# A nanobody on the strands of a WYL domain-containing protein

The surface covered by this nanobody was a set of strands, where hydrophobic and aromatic side chains lay among polar ones and neighboring loops. It belonged to a WYL domain-containing protein from unclassified Nitrospirota, possibly shown here as a single domain. All structures and binding outcomes were computational estimates, and none was measured.

Target: MNQRILVSIAYIACRLIAGKKITSLYDTAEAMEIDVKQILDAEFIREFDETHKAGHTKGRMYEYKTSTGHPIEIFIDKRNFILHIKDSAAYFIGNVHKNNICFYNHKEASHFNYEIKAWSGESDKTTAPRFAPALSPNAGLF

Starting nanobody: QVQLQESGGGLVQAGGSLRLSCAASGSISEDASMGWYRQAPGKQREFVAISWFNIEVVAGSVKGRFTISRDNAKNTVYLQMNSLEPEDTAVYYCNVLEGRRQYWGQGTQVTVSA

Predicted complex (target, then binder):
């Protein structure tokens, strides 16, 4: 699965569920830190912020695009989400809990686990990133 | 280990209705997803509907015609299919995702005649 798609999912889910504009993630499986700005472009972040502020929803459904331009639907209940990439048969089932973003692609039997390392909140004008405390490596597994 | 038993498939005329059932054996966690996929001859398997926690989603192509429901006490998921069209003809598969494990039913044939 393309890393830009995966990081897009993490960004959108975390922004909607936890209200955090993440700037840094840790991929627990690959043991590497991800700079979100290097994976997602500025236009994606700007377009997401505009759509999010407009508050366009149909009940529990939100419509966005990934950084790669794939249209998605995301459904949210509390900390849980289902995300459908509309031009494929792929559904992701996941959650955002504390500083962990975990989701599973049941078509490919693949799971992804990210720890939030830094965020700036919902304001684009936040001057300093906020940092998460260390997370348990097992948090957020199904 | 979970085993899935599907029922309710068959032959129906266009405009008709069917109700599919999928019962899971044994104990299933309440946070397991249960859902339906379908595969027509020569096509990729495609999503139809899913139930997970309080979220119920149907594919856009069947929205307004199909409804998913779930009875956790019976570990059973249902697909109510109304206003069936010939394009709904497929093998319908039950799917359960529990933790890291994914389970599939054997499939039940749904055939919609013009």
């Amino acid at each position: 699965m393309n890393q830009r798609i995966l990081v897009s999912i993490a960004y959108i889910a975390c922004r909607l569920i936890a209200g955090k504009k993440i700037t840094s993630l840790y991929d627990t499986a690959e043991a590497m830190e991800i700079d979100v700005k290097q994976i997602l472009d500025a236009e994606f972040i700007r377009e997401f912020d505009e759509t999010h502020k407009a508050g366009h929803t149909k009940g529990r459904m939100y419509e966005y695009k990934t950084s790669t331009g794939h249209p998605i639907e995301i459904f949210i209940d509390k900390r849980n989400f289902i995300l459908h990439i509309k031009d494929s048969a792929a559904y992701f089932i996941g959650n955002v809990h504390k500083n962990n973003i975990c989701f599973y692609n049941h078509k490919e039997a693949s799971h992804f686990n990210y720890e939030i390392k830094a965020w700036s909140g919902e304001s684009d004008k936040t001057t300093a990133p906020r940092f998460a405390p260390a997370l348990s490596p097992n948090a957020g597994l199904f | 280990q979970v085993q899935l038993q599907e029922s309710g498939g068959g032959l129906v005329q266009a405009g008709g209705s069917l109700r599919l059932s999928c019962a899971a054996s044994g104990s299933i966690s309440e946070d397991a997803s249960m859902g339906w996929y379908r595969q027509a001859p020569g096509k990729q398997r495609e999503f139809v509907a899913i139930s997970w926690f309080n979220i119920e989603v149907v594919a856009g192509s069947v929205k307004g015609r199909f409804t998913i429901s779930r009875d956790n006490a019976k570990n059973t998921v249902y697909l109510q299919m109304n206003s069936l069209e010939p394009e709904d003809t497929a093998v319908y598969y039950c799917n359960v995702l529990e933790g890291r494990r994914q389970y599939w039913g054997q499939g039940t044939q749904v055939t919609v005649s013009a």

Numbering runs sequentially along each chain, rather than by an antibody scheme. Each round edited the working design, the best nanobody up to that point.

## CDR2 and its flanks

Round 1 made I50N in CDR2, where isoleucine rested against target I82. The edit likely disfavored complex formation, and heavily. No reliable pose emerged, perhaps because a polar amide made a poor partner for a hydrocarbon side chain.

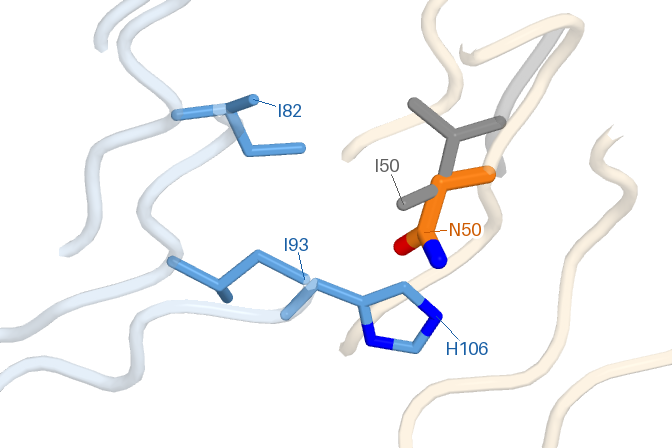
I50N beside target I82, I93 and H106, with the old side chain gray, the new one orange and target residues blue. The close-ups each come from a single predicted structure, whose polar contacts are dashed; only those that persist from model to model count as bonds in the text.

Round 2 replaced the same isoleucine through I50S. Predicted affinity turned out far lower, with no dependable placement. Small, polar serine probably left target I82 poorly covered.

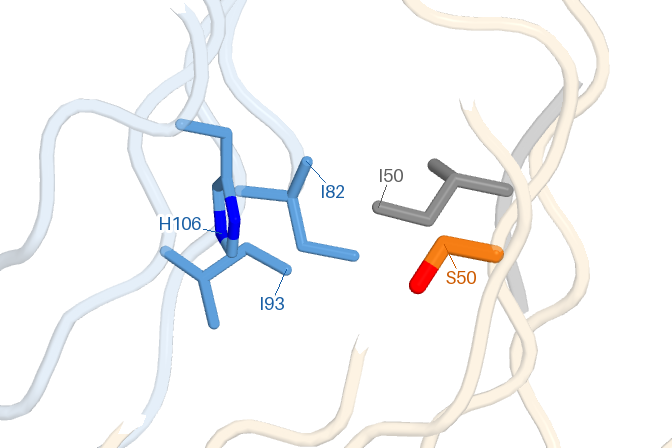
I50S beside target I82, I93 and H106.

Round 3 combined S33T, N54K and Q102E. S33 grazed target I93, N54 hydrogen-bonded to target D77 and the R60 backbone, and Q102 brushed target Y104, H106 and A109. The variant probably bound much worse. Its pose was uncertain, and the effects of the two new charges and the threonine could not be separated.

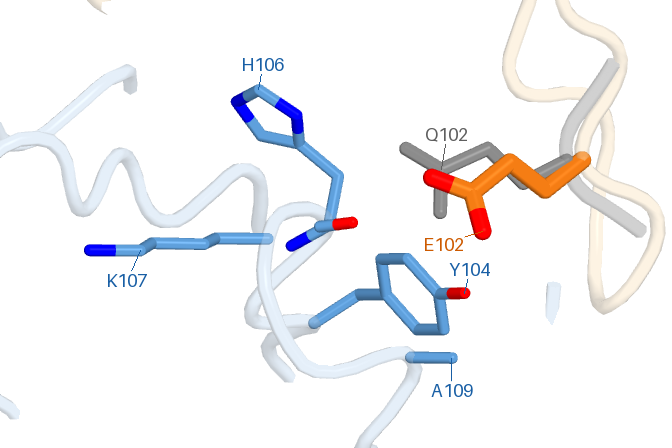
Q102E overlaid on the earlier pose, near target Y104, H106 and A109.

Round 4 brought F53I, N54Y and V57F. F53 lay against target N80, N54 held its hydrogen bonds, and V57 met target F75 and Y91. Here, predicted binding got much worse, and no convincing complex formed. Lost hydrogen bonds or crowding by the new rings could have contributed.

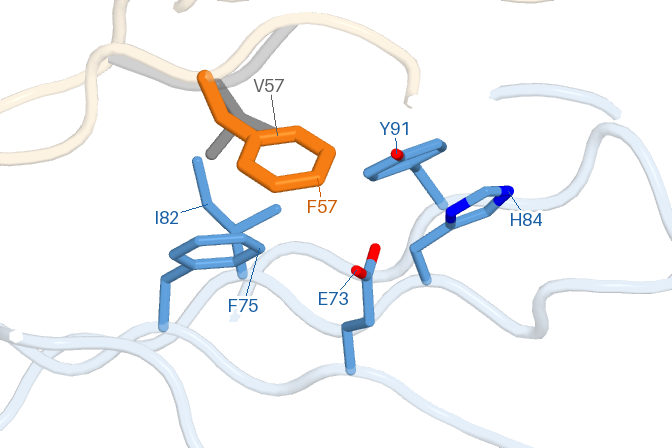
V57F overlaid on the earlier pose, near target F75, I82 and Y91.

Round 5 made S33G, I55T and G99S. S33 and G99 only skimmed target I93 and F142, respectively, whereas I55 nestled among target F75, I76, D77, F81 and I82. With these edits, the modelled binder gripped far worse and had no settled pose. A smaller, more polar residue in the I55 site was a plausible cause, though not an isolated one.

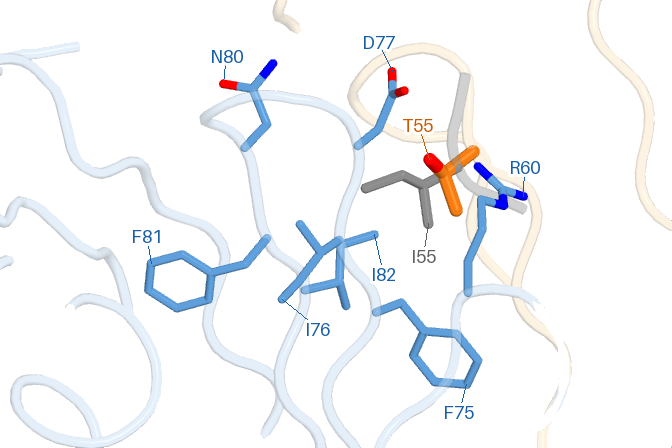
I55T overlaid on the earlier pose, near target F75, I76, D77, F81 and I82.

## The patch around target I82 and I93

Round 6 tried W52Y, where tryptophan spread over target N80, F81, I82, I93 and G94. The edit likely favored complex formation, and the variant became the working design. Tyrosine kept these contacts except G94. The smaller ring and its hydroxyl may have suited this partly polar site, although the contacts alone did not explain the gain.

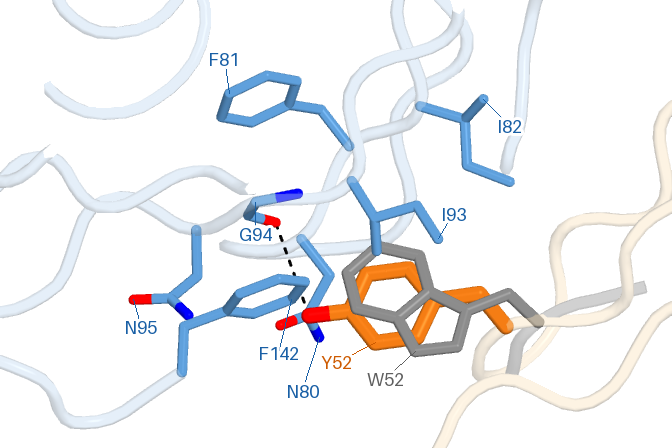
W52Y among target N80, F81, I82, I93 and G94.

Round 7 removed the hydroxyl from that tyrosine with Y52F. Predicted affinity came out lower. Phenylalanine still touched target N80, I82 and I93 but lost F81, suggesting that the hydroxyl extended the ring's reach or helped seat it.

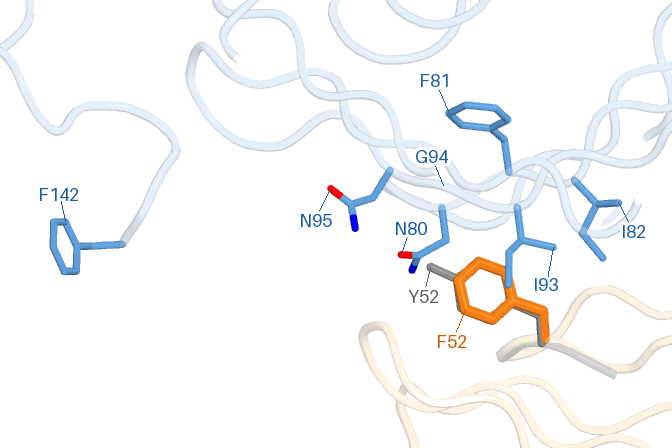
Y52F among target N80, F81, I82 and I93.

Round 8 made I50E, at an isoleucine that now touched target I93 and H106. The variant probably bound far worse and lacked a credible pose. Burying a carboxylate is costly, and the result, like those for asparagine and serine, pointed to a need for hydrophobic packing.

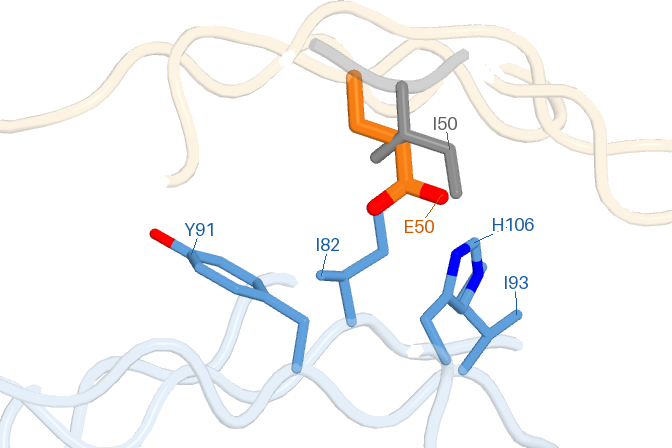
I50E beside target I82, I93 and H106.

Round 9 combined D31S, N54R and R100Y. D31 had no lasting contact, N54 hydrogen-bonded to target D77, and R100 leaned on target H111. In this case, predicted binding got worse. S31 stayed clear of the target and Y100 kept the H111 contact. R54 formed a salt bridge with target D77 but approached positively charged target R60, which may have offset the attraction.

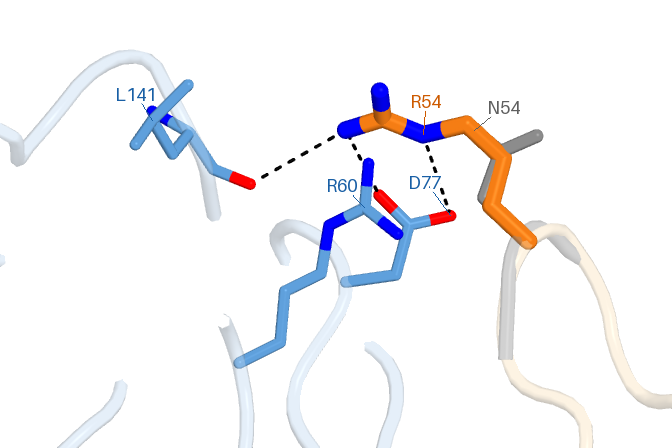
N54R near target R60 and D77.

Round 10 introduced Y52R, replacing the ring that covered target N80, F81, I82 and I93. The binder was predicted to grip much worse, with no reliable pose. A flexible, charged chain was probably a poor substitute for an aromatic face over the isoleucines.

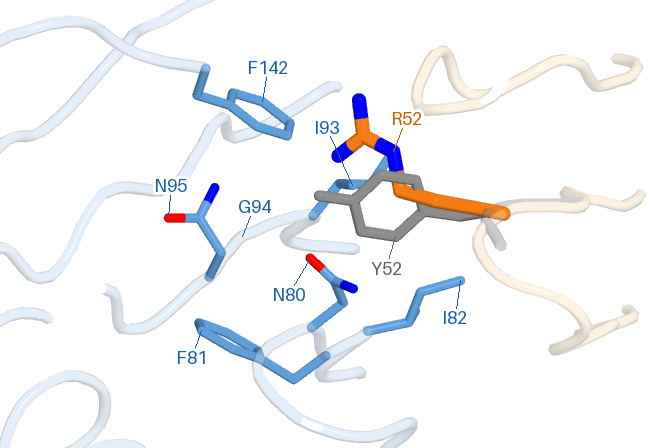
Y52R overlaid on the earlier pose, among target N80, F81, I82 and I93.

## Between target D77 and H111

Round 11 made N54Y, V57F and G99Y. N54 bonded to target D77, V57 touched target F75, I82 and Y91, and G99 brushed target H111 and F142. Together, the edits likely disfavored complex formation strongly, leaving the pose unresolved. N54Y and V57F had also appeared in round 4, so bulk at either position was suspect.

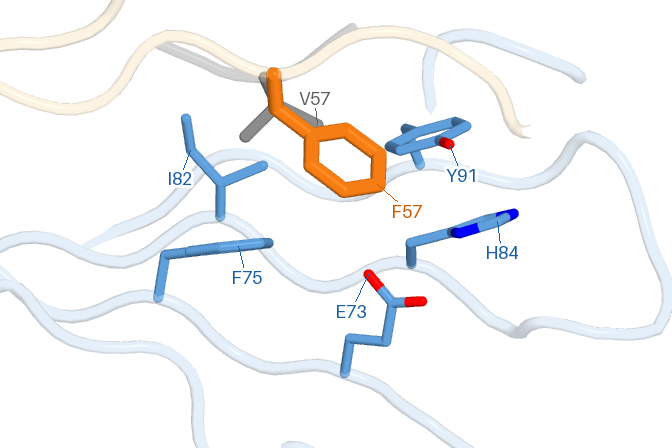
V57F near target F75, I82 and Y91.

Round 12 joined A32M with N54R and R100Y. A32 made no stable contact, N54 bonded to target D77, and R100 met target H111. Predicted affinity turned out higher, and all three edits entered the working design.

Y100 lay against target Y104 as well as H111, as an aromatic ring readily can. R54 kept a backbone hydrogen bond with target D77, still close to R60. Binder N95 and Q102 gained hydrogen bonds to target H106, while binder I50 lost touch with it. This variant differed from round 9 only at positions 31 and 32, yet M32 made no steady contact, so any influence there was probably indirect.

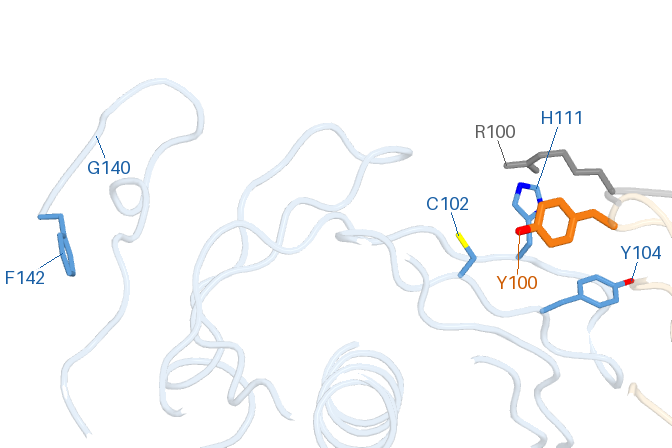
R100Y near target C102, Y104 and H111.

Round 13 made V57R, N95T and L97R. V57 touched target F75 and I82, binder N95 bonded to target H106, and L97 covered target I93 and Y104. The variant probably bound much worse, and could not be placed with confidence. Two charges at hydrophobic contacts, or a lost hydrogen bond, could have been responsible.

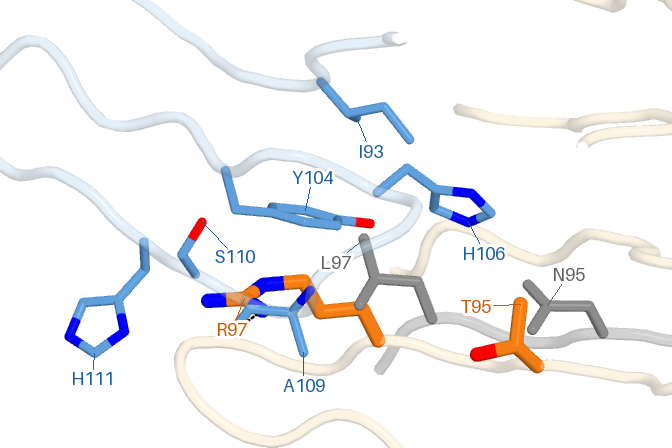
L97R and N95T near target I93, Y104 and H106.

Round 14 combined I50L, Y52N and F53L. I50 touched target I93, F53 touched target N80, and Y52 now supplemented its packing with a hydrogen bond to the target G94 backbone. Predicted binding got far worse, with no clear pose. Removing two neighboring rings probably stripped away packing surface, though the leucine at 50 may also have mattered.

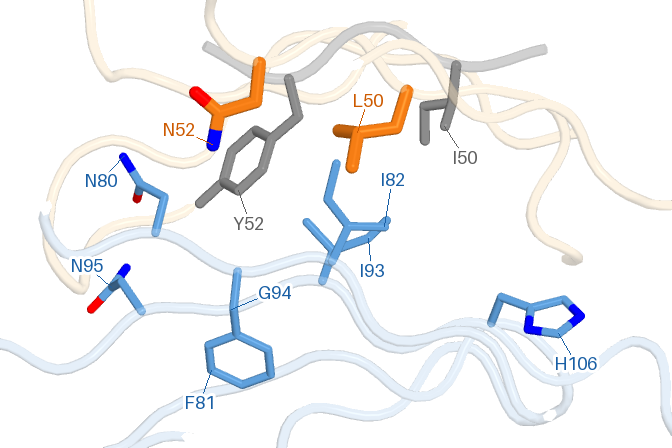
Y52N and I50L near target N80, F81, I82, I93 and G94.

Round 15 brought S33G, V57T and Y100L. S33 grazed target I93, V57 met target F75 and I82, and Y100 rested on target Y104 and H111. With these edits, the modelled grip was far weaker and the pose uncertain. Added polarity at 57, a missing ring at 100 and a looser CDR1 were all possible causes.

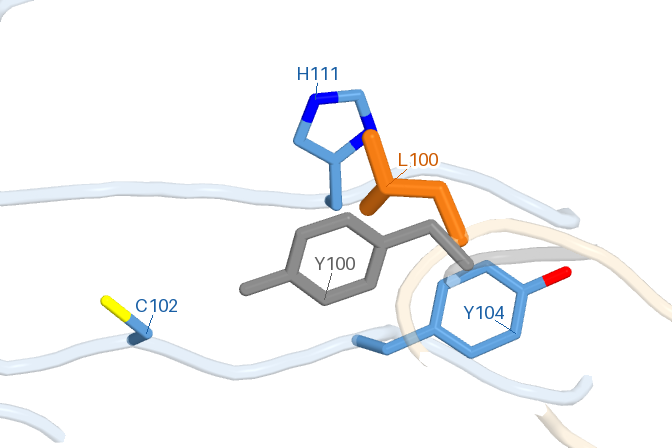
Y100L overlaid on the earlier pose, near target C102, Y104 and H111.

## Position 54 and its neighbors

Round 16 made Y52G, R54L and L97I. Y52 occupied its site by target I82 and I93, R54 sat between target D77 and R60, and L97 covered target I93 and Y104. The combination likely disfavored complex formation severely.

The nanobody shifted: G52 merely brushed target D77, I97 scarcely reached target I93, and L54 lay against target R60 while keeping the D77 backbone bond. Binder F53 lost target N80, and I55 lost target I76 and F81. New contacts, including a salt bridge from binder D31 to target R79, apparently could not replace the lost packing.

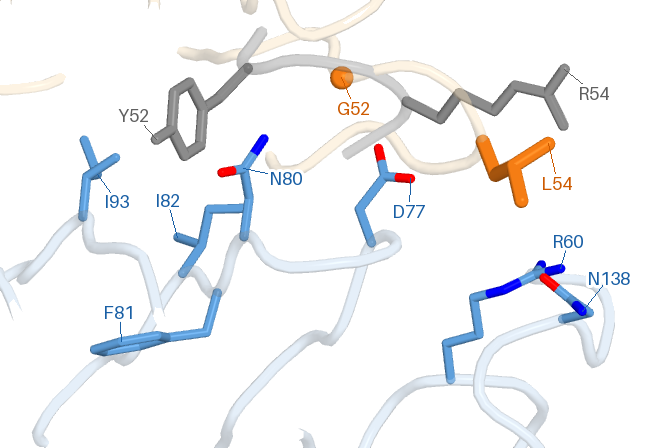
Y52G and R54L near target R60, D77, N80, I82 and I93.

Round 17 combined R54N, V58L and E98Q. R54 bonded to target D77 close to R60, while V58 and E98 had no persistent contacts. Predicted affinity turned out higher, and this became the working design. N54 regained its additional hydrogen bond to target D77, and binder K63 formed a salt bridge with target E73. Relief of repulsion from target R60 was a plausible contribution, but L58 and Q98, though still out of contact, could have helped indirectly.

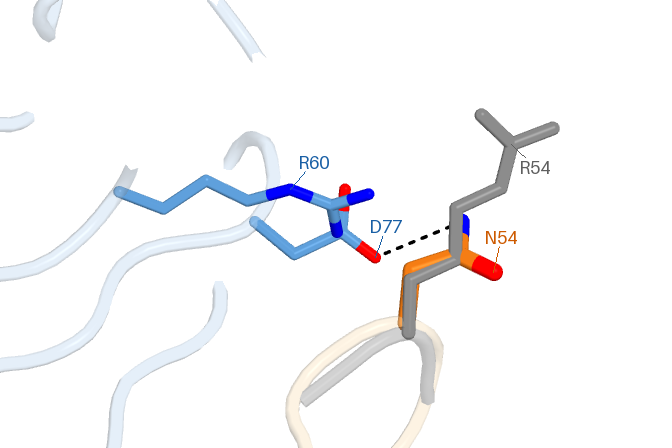
R54N near target R60 and D77.

Round 18 made F53Q, N54R and Q102E. F53 touched target N80, N54 bonded to target D77, and Q102 packed against and hydrogen-bonded to target Y104 and H106. The variant probably bound far worse, and no trustworthy pose emerged. An earlier working design had accommodated R54, so the lost ring or the loss of glutamine's hydrogen-bond donor may have contributed.

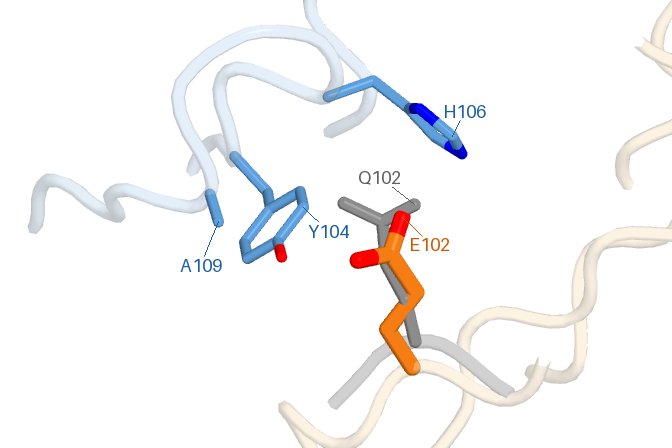
Q102E overlaid on the earlier pose, near target Y104, H106 and A109.

## The whole interface

The best design came from round 17 and carried A32M, W52Y, V58L, E98Q and R100Y. It had a confidently modelled interface and was predicted to bind far better than the starting nanobody.

Final nanobody: QVQLQESGGGLVQAGGSLRLSCAASGSISEDMSMGWYRQAPGKQREFVAISYFNIEVLAGSVKGRFTISRDNAKNTVYLQMNSLEPEDTAVYYCNVLQGYRQYWGQGTQVTVSA

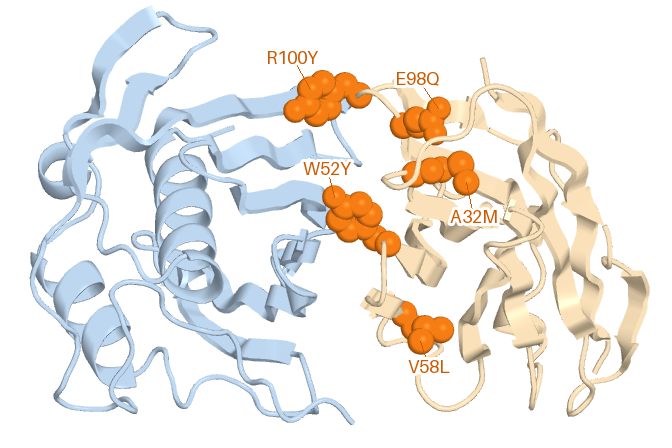
The final complex, with the target pale blue, the binder pale orange and the changed side chains as orange spheres.

The predictions favored a hydrophobic core on the target's strands. Single edits supported isoleucine at binder position 50, against target I93, and tyrosine at 52, across target N80, F81, I82 and I93. On the weaker evidence of combined edits, they favored keeping F53 by target N80, and the aliphatic I55, V57 and L97 over target F75, I82, I93 and Y104.

At the rim, the preferred design used neutral amides: binder N54 for target D77, and binder N95 and Q102 for target H106. Binder Y100 lay against target H111, while framework Y37, W104, F47 and K63 engaged target H106, Y91 and E73. The predictions argued against polar or charged residues at 50 and against losing the ring at 52. More tentatively, they disfavored bulk or polarity at 57 and positive charge beside target R60.